# Mutating a Nanobody Against a Bifidobacterium ImmA/IrrE Family Metallo-endopeptidase

Target, an ImmA/IrrE family metallo-endopeptidase from Bifidobacterium (possibly a single domain): MNDATLTSWSKTLGVRVEERRLAGDRCGLYYDPLRLIIIDERLAGFQRRCTLCHELIHAHTRQAPRPRMRQL

Starting nanobody, numbered sequentially along the chain: EVQLVESGGGLVQTGDSLRLSCAASGSGYEYLIMAWFRQAPGKQRELVARVDIGGNTVYADFAKVRFTISRDTAKQTVYLQMSSLRPEDTAVYYCAVFDQYGAYWGQGTQVTVSS

Predicted starting complex, target first:
């Protein structure tokens, strides 16, 4: 999957993608309440595309709201 | 466990200012993002503003001019300065913080703006 396809998919899902340094070995995160994907800024090329695809799958599967109960 | 305490809500008049505060306690002291959301009666909860650990902010369109988000990382506290309040800003305002493991939510504070 190329960059243009991934960009089109993120726009269709209404998801923003940002790059930041993440702690440890974490490559990506998805925050559904923010509709925000964070990709680790150390990633480039194929690794970045694979990570972005993975997080877009999470965003896709959570498109319908699900209740989240805070637990102590 | 993370607990969030919002304060600063209340009843005010159109044109007034109000400052909301939210203090986070517990194990999640490296929050990547702190945010304010609001939910008016009969509407879905919507983002008002968010601020990341580097101080970068994103605002909803309705908030860009009138509201300012800020954070005090040492106190694990996020603020929302609201100015020129309007009746349509009436809502329950929720604090949220986000770390690498998930999202944590406050109980909400009511803001009511009378005409």

All structures and binding effects below are model predictions, so experiments might show something different.

## 1. Asp99→Ala

Asp99→Ala, in the nanobody's CDR3, was expected to leave affinity essentially unchanged. Asp99 had formed a hydrogen bond to target Tyr31 through its backbone, and alanine made the same bond, which needs no particular side chain. Nanobody Asp52 also stopped resting against target Arg20, at no evident cost. The starting design remained the parent sequence.

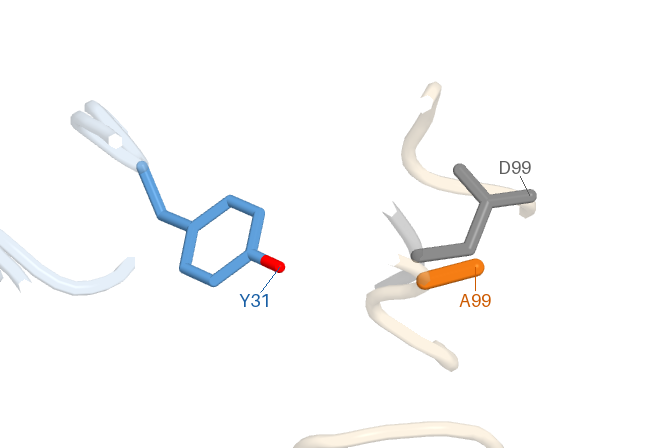
Asp99→Ala beside target Tyr31, with the old side chain in gray, the new one in orange and target residues in blue. Each close-up shows one of several predicted models, with close polar atoms joined by dashes; only those that persist from model to model count as bonds in the text.

## 2. Asp52→Lys + Asp99→Glu

The double mutant Asp52→Lys + Asp99→Glu was computed to be unfavorable. In CDR2, Asp52 had lain against target Arg20 and formed a salt bridge with it. Lysine reversed the charge and paired with target Glu18 instead, while nanobody Leu32 gained contact with Arg20. Glu99 kept the backbone hydrogen bond to target Tyr31.

The new salt bridge may have been a poor trade, since nanobody Arg50 already paired with Glu18 in the parent sequence. With both mutations made together, however, neither could be blamed alone. Both were dropped.

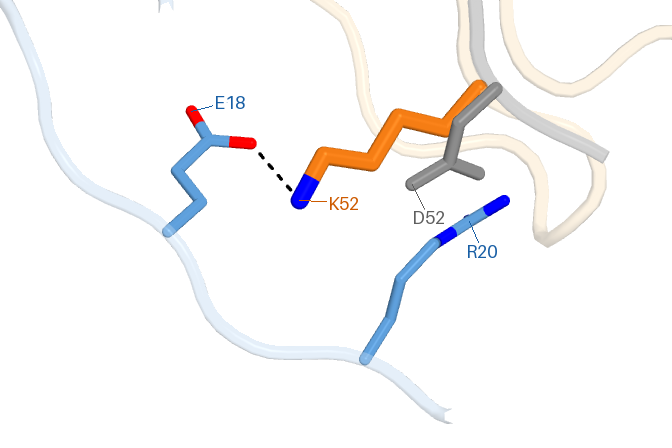
Asp52→Lys with target Glu18 and Arg20.

## 3. Gln100→Tyr

In CDR3, Gln100→Tyr was expected to enhance affinity. Glutamine had contacted target Arg26 and Leu29. Tyrosine kept these neighbors, reached farther to Leu22 and Ala23, and formed a hydrogen bond to the backbone of Ala23.

An aromatic ring offers a broad face to leucines and to the aliphatic part of an arginine, and tyrosine adds a polar tip that can bond to an exposed loop backbone. That combination probably suited this patch. The mutant became the parent sequence.

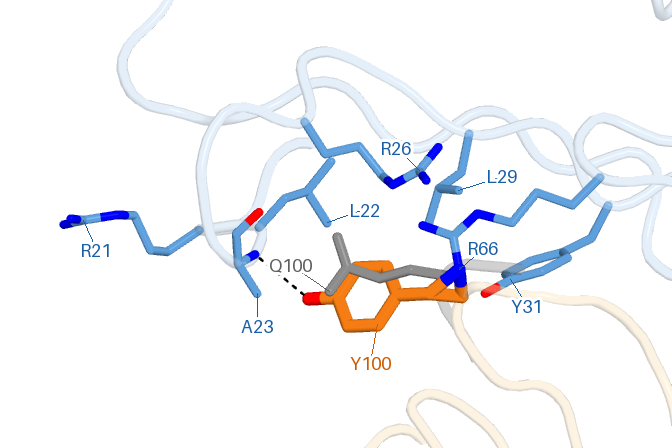
Gln100→Tyr among target Leu22, Ala23, Arg26 and Leu29.

## 4. Leu32→Trp

The CDR1 mutation Leu32→Trp was expected to reduce affinity. Leucine had only grazed target Arg20, Leu29 and Tyr31, and tryptophan, despite its size, held no lasting contact with the target. The rigid indole may have been unable to fit where the leucine sat, or it may have disturbed the loop. Leu32 was retained.

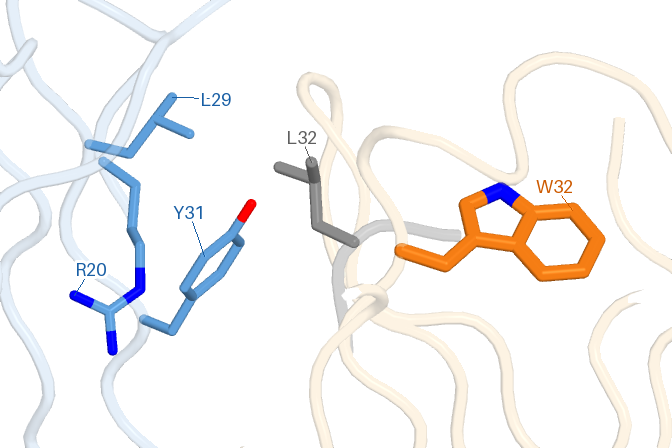
Leu32→Trp near target Arg20, Leu29 and Tyr31.

## 5. Phe98→Leu

Phe98→Leu, in CDR3, was computed to be strongly unfavorable. Phenylalanine had nestled against target Tyr31, Pro33 and Leu34, a hydrophobic patch also contacted by nanobody Ile33, Phe37 and Trp105. With leucine, the nanobody could not be placed reliably on the target, so there were no new contacts to examine.

Leucine is hydrophobic too, but it is smaller and lacks a flat ring, which suggested that shape mattered here. The parent sequence kept Phe98.

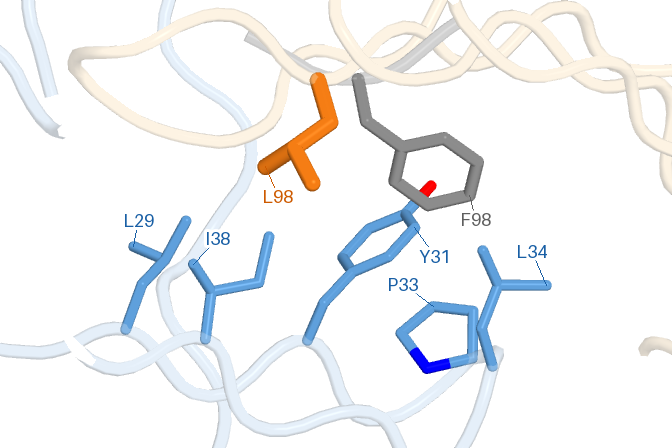
Phe98→Leu facing target Tyr31, Pro33 and Leu34.

## 6. Leu32→Glu

A reduction in affinity was expected from Leu32→Glu. The light contacts of leucine with target Arg20, Leu29 and Tyr31 gave way to equally light ones with Arg20, Leu22 and Tyr31. Framework residue Leu47 picked up contact with target Leu34, but glutamate formed no salt bridge with the nearby arginine.

An unpaired charge beside nonpolar groups can be costly because it must give up some of its water. Taken with the tryptophan mutant, this suggested a preference for a medium-sized nonpolar residue, and leucine stayed.

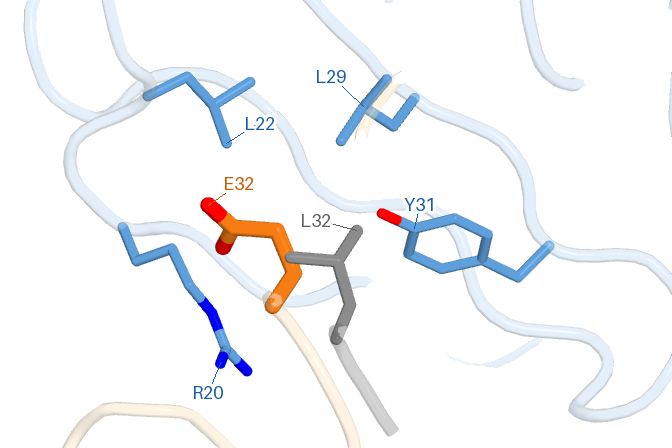
Leu32→Glu with target Arg20, Leu22, Leu29 and Tyr31.

## 7. Phe98→Met

With Phe98→Met, affinity was expected to fall sharply. The contacts of phenylalanine with target Tyr31, Pro33 and Leu34 had no dependable replacement, because the modelled complex became uncertain. Methionine can mold itself to many hydrophobic sites, but it presumably could not supply the rigid, flat surface that fits against tyrosine and proline rings. The mutation was discarded.

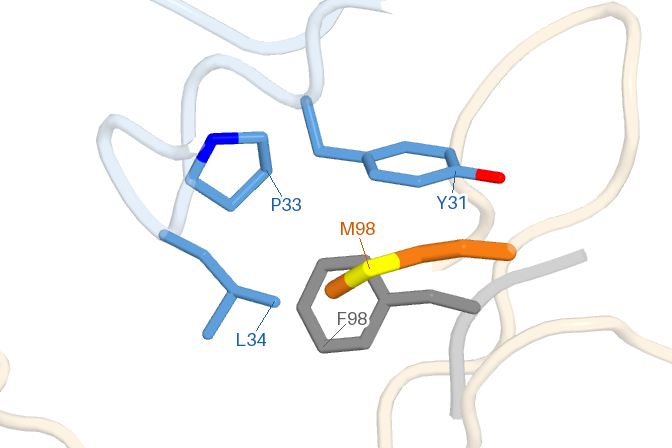
Phe98→Met beside target Tyr31, Pro33 and Leu34.

## 8. Ile53→Trp

Ile53→Trp, in CDR2, was computed to be about neutral. Isoleucine had just brushed target Arg20, whereas tryptophan lay firmly against Arg20, Leu22 and Ile38. The contacts alone did not explain why this broader footprint brought no benefit, although the cost of accommodating a bulky ring may have offset it. The parent sequence was unchanged.

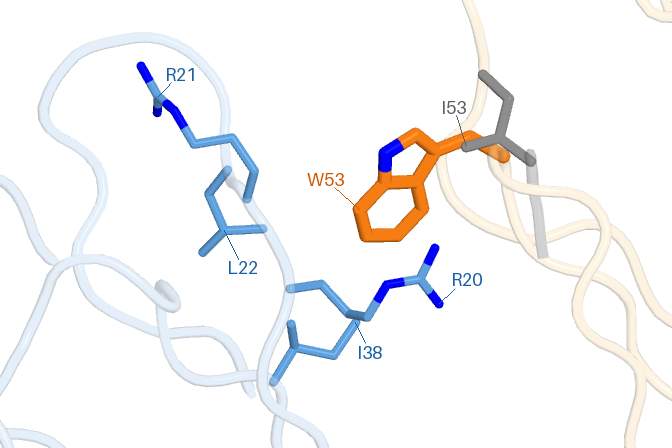
Ile53→Trp against target Arg20, Leu22 and Ile38.

## 9. Tyr101→Ile

No appreciable change in affinity was expected for Tyr101→Ile. This CDR3 tyrosine had made only glancing contact with target Pro67 and Arg68, near the end of the target chain, and isoleucine made no persistent contact at all. Those peripheral contacts apparently contributed little. The mutation was not carried forward.

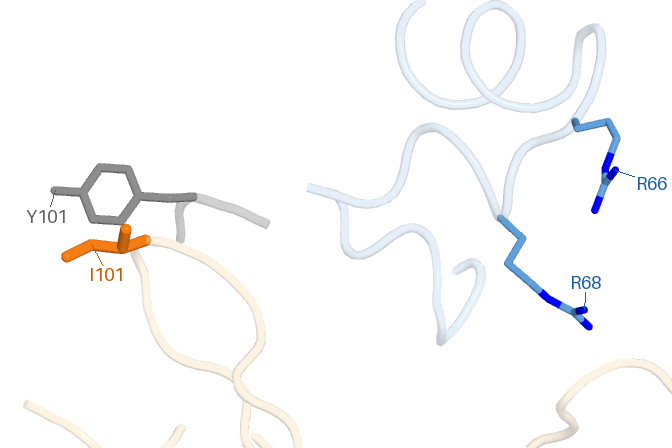
Tyr101→Ile near target Arg66 and Arg68.

## 10. Tyr104→Glu

Tyr104→Glu, also in CDR3, was computed to make little difference. Neither side chain engaged the target consistently. Even an exchange as drastic as an aromatic ring for a negative charge was tolerated, probably because the position lay outside the binding surface. Tyr104 remained in the parent sequence.

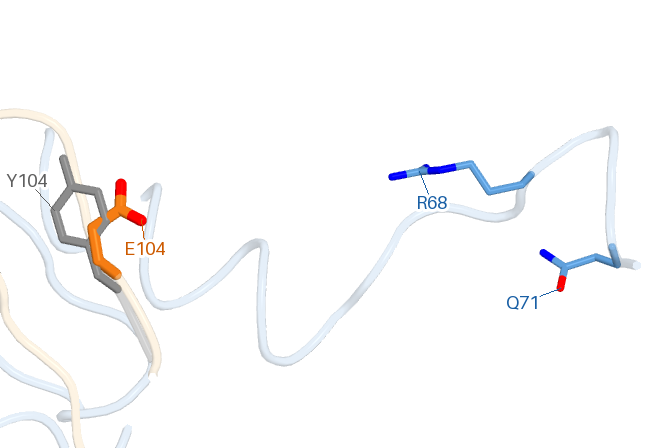
Tyr104→Glu with target Arg68 and Gln71.

## 11. Asp52→Gly

Affinity was expected to stay about the same with Asp52→Gly. In the current parent sequence, Asp52 no longer showed its original salt bridge to target Arg20 and instead sat near the similarly charged target Glu18. Glycine removed that possible repulsion but offered no contact of its own.

The aspartate therefore seemed to be neither an anchor nor a serious liability in this setting. It was left in place.

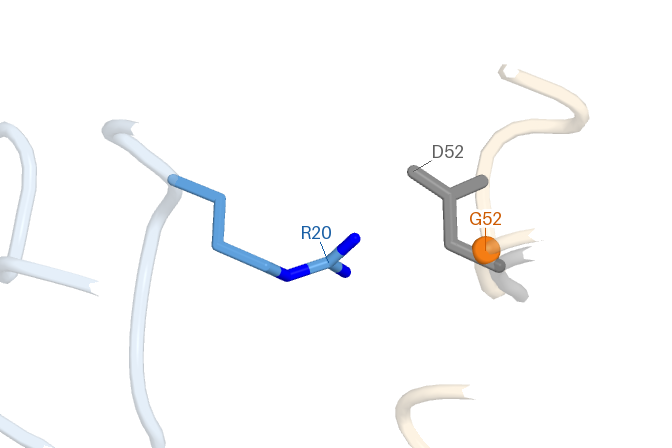
Asp52→Gly beside target Arg20.

## 12. Tyr100→Trp

Tyr100→Trp was computed to be unfavorable. Tryptophan covered the same target residues as tyrosine, namely Leu22, Ala23, Arg26 and Leu29, but lost the hydrogen bond to the Ala23 backbone. Elsewhere, nanobody Tyr101 gained a hydrogen bond to target Arg26 and Leu47 gained contact with target Leu34, without making up the difference.

The indole NH can donate a hydrogen bond, but it sits in a different place from the tyrosine hydroxyl and probably could not reach the same partner. Tyr100 was kept.

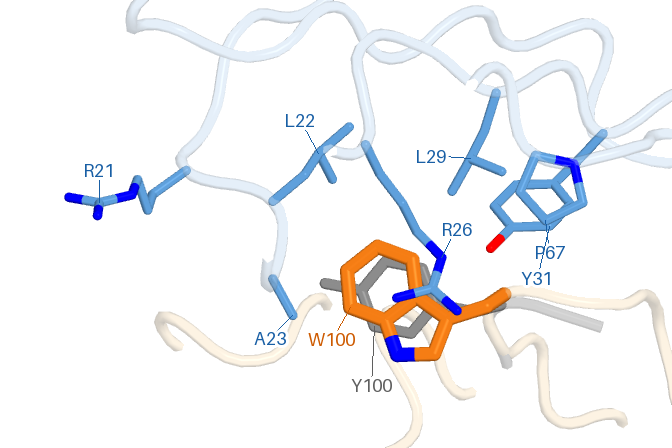
Tyr100→Trp among target Leu22, Ala23, Arg26 and Leu29.

## 13. Val58→Leu

For Val58→Leu, in CDR2, the computed effect was negligible. Valine had skimmed target Arg16 and Glu18, and the longer leucine settled against Arg16. Within the nanobody, Leu47 gained contact with target Leu34, Arg50 lost contact with target Leu36, and Asp52 was no longer close to target Glu18. These small gains and losses may have cancelled, and the mutation was not adopted.

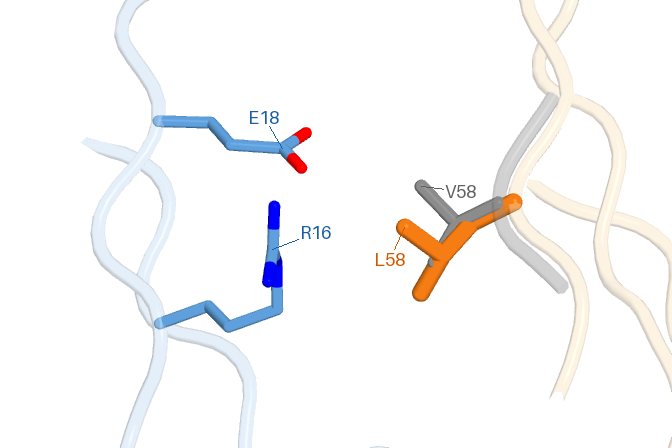
Val58→Leu with target Arg16 and Glu18.

## 14. Tyr100→Phe

Tyr100→Phe was expected to reduce affinity. The ring still met target Leu22, Ala23, Arg26 and Leu29, and nanobody Leu47 gained contact with target Leu34, but the hydrogen bond to the Ala23 backbone disappeared.

Phenylalanine differs from tyrosine only in lacking the hydroxyl, which made this an unusually clean comparison. Together with the glutamine and tryptophan variants, it implied that the hydrogen bond supplied an important part of the tyrosine's advantage. The parent sequence retained Tyr100.

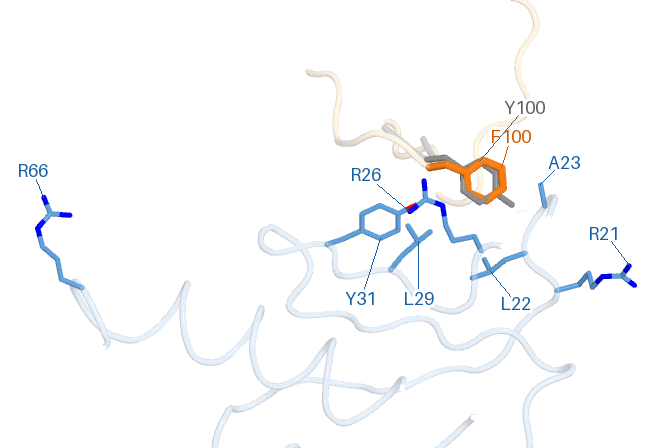
Tyr100→Phe beside target Leu22, Ala23, Arg26 and Leu29.

## 15. Phe98→Tyr

A large loss of affinity was expected from Phe98→Tyr. Where phenylalanine had fitted against target Tyr31, Pro33 and Leu34, tyrosine yielded no trustworthy binding arrangement.

An aromatic ring was thus not enough. The added hydroxyl may have crowded the site or been buried without a partner. With the leucine and methionine mutants, this pointed to a need for a flat, wholly nonpolar side chain of about phenylalanine's size. Phe98 stayed.

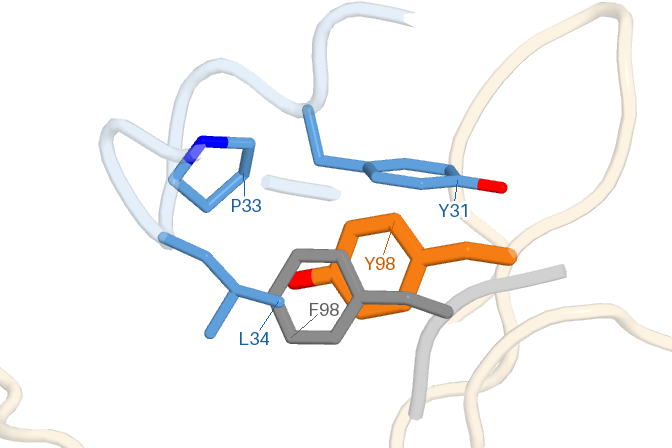
Phe98→Tyr facing target Tyr31, Pro33 and Leu34.

## 16. Asp99→Thr

Asp99→Thr was computed to be favorable. Threonine kept the backbone hydrogen bond to target Tyr31, as alanine and glutamate had, and the only other change was that nanobody Ile33 lost contact with Tyr31. The contacts did not account for the gain.

Removing the negative charge was unlikely to be the whole reason, since alanine had been neutral in the starting design. The branched threonine side chain might have steadied the local backbone, but that remained a conjecture. This mutant, carrying Thr99 and Tyr100, became the parent sequence.

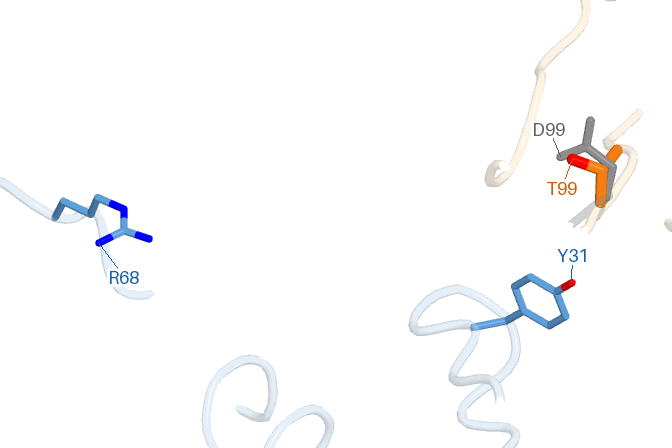
Asp99→Thr with target Tyr31 and Arg68.

## 17. Ile53→Leu + Gly54→Asp

Together, the CDR2 mutations Ile53→Leu + Gly54→Asp were expected to enhance affinity. Leucine lay against target Arg20, which isoleucine had only brushed. Gly54 had made no regular target contact, and aspartate came lightly into contact with the same arginine.

Arginine offers both an aliphatic stem and a positive tip, so a nonpolar residue next to an acidic one could complement it, although no salt bridge was seen. Closer contact from position 53 had not helped in the tryptophan mutant, and neither new mutation was tested alone, so the credit could not be divided. Both entered the parent sequence.

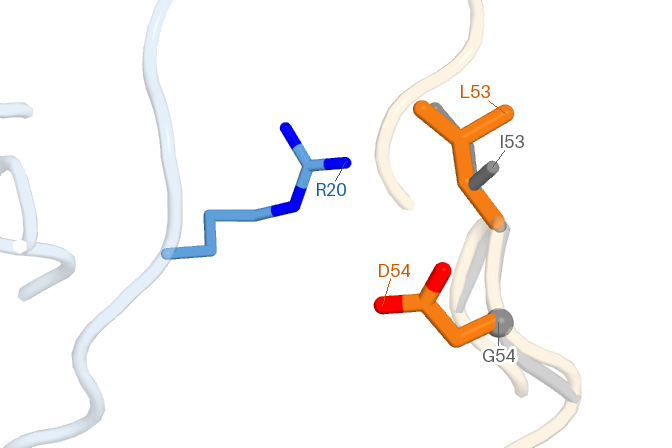
Ile53→Leu + Gly54→Asp beside target Arg20.

## 18. Phe98→Leu

Made in the updated parent sequence, Phe98→Leu was computed to be highly unfavorable. Phenylalanine had still been seated against target Tyr31, Pro33 and Leu34, and leucine again left the nanobody without a well-defined position on the target. The mutations adopted in CDR2 and at position 99 evidently could not compensate for losing this ring, so Phe98 was retained.

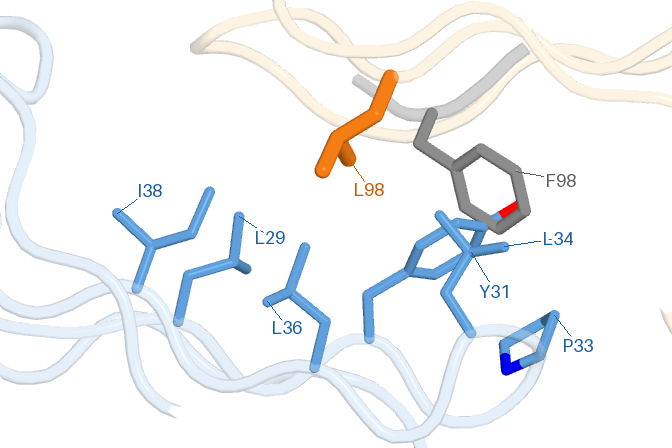
Phe98→Leu among target Leu29, Tyr31, Pro33, Leu34, Leu36 and Ile38.

## The resulting design

The best design was mutant 17, which carried Ile53→Leu + Gly54→Asp + Asp99→Thr + Gln100→Tyr. It was computed to be far more favorable than the starting nanobody, and its interface was predicted with confidence.

Final sequence: EVQLVESGGGLVQTGDSLRLSCAASGSGYEYLIMAWFRQAPGKQRELVARVDLDGNTVYADFAKVRFTISRDTAKQTVYLQMSSLRPEDTAVYYCAVFTYYGAYWGQGTQVTVSS

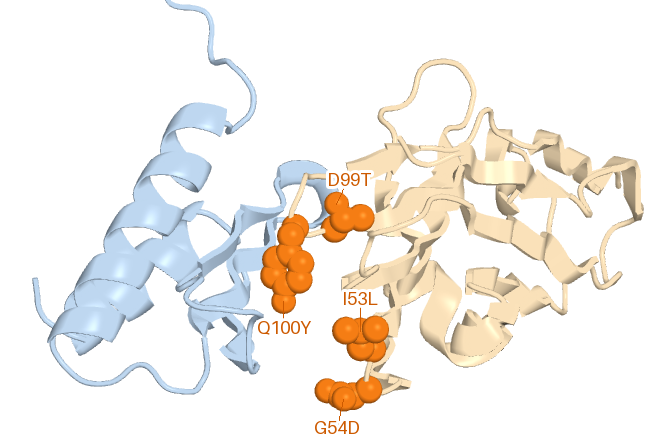
The whole final complex, with the target in pale blue, the nanobody in pale orange and the side chains that differ from the start as orange spheres.

## What this target wants from a binder

The predictions favored a hydrophobic center built on target Tyr31, Pro33 and Leu34. Nanobody Phe98 contacted this whole patch, and no tested substitute came close. Around it, Ile33 and framework Leu47 met target Leu34, Phe37 met Pro33 and Leu34, and Trp105 met Pro33. Nanobody Arg50 added a salt bridge to target Glu18 and contacts with Leu34 and Leu36, despite lying near the positive Arg16. These supporting positions were never mutated, so their roles were inferred from structure alone.

At nanobody position 100, the predictions favored tyrosine, with its ring against target Leu22, Ala23, Arg26 and Leu29 and its hydroxyl apparently bonded to the Ala23 backbone. Position 99 held target Tyr31 through its own backbone, and threonine was preferred there for reasons that stayed unclear. Next to target Arg20, the favored arrangement was the nonpolar and acidic pair Leu53 and Asp54.

The changes to avoid, by these predictions, were replacing Phe98, giving up the hydrogen bond of Tyr100, putting a bulky or acidic residue in place of Leu32, and combining Lys52 with Glu99. The single mutations tried at nanobody positions 52, 58, 101 and 104 made little difference. Overall, the models favored a precisely fitting ring and a well-placed hydrogen bond over simply adding bulk or contact area.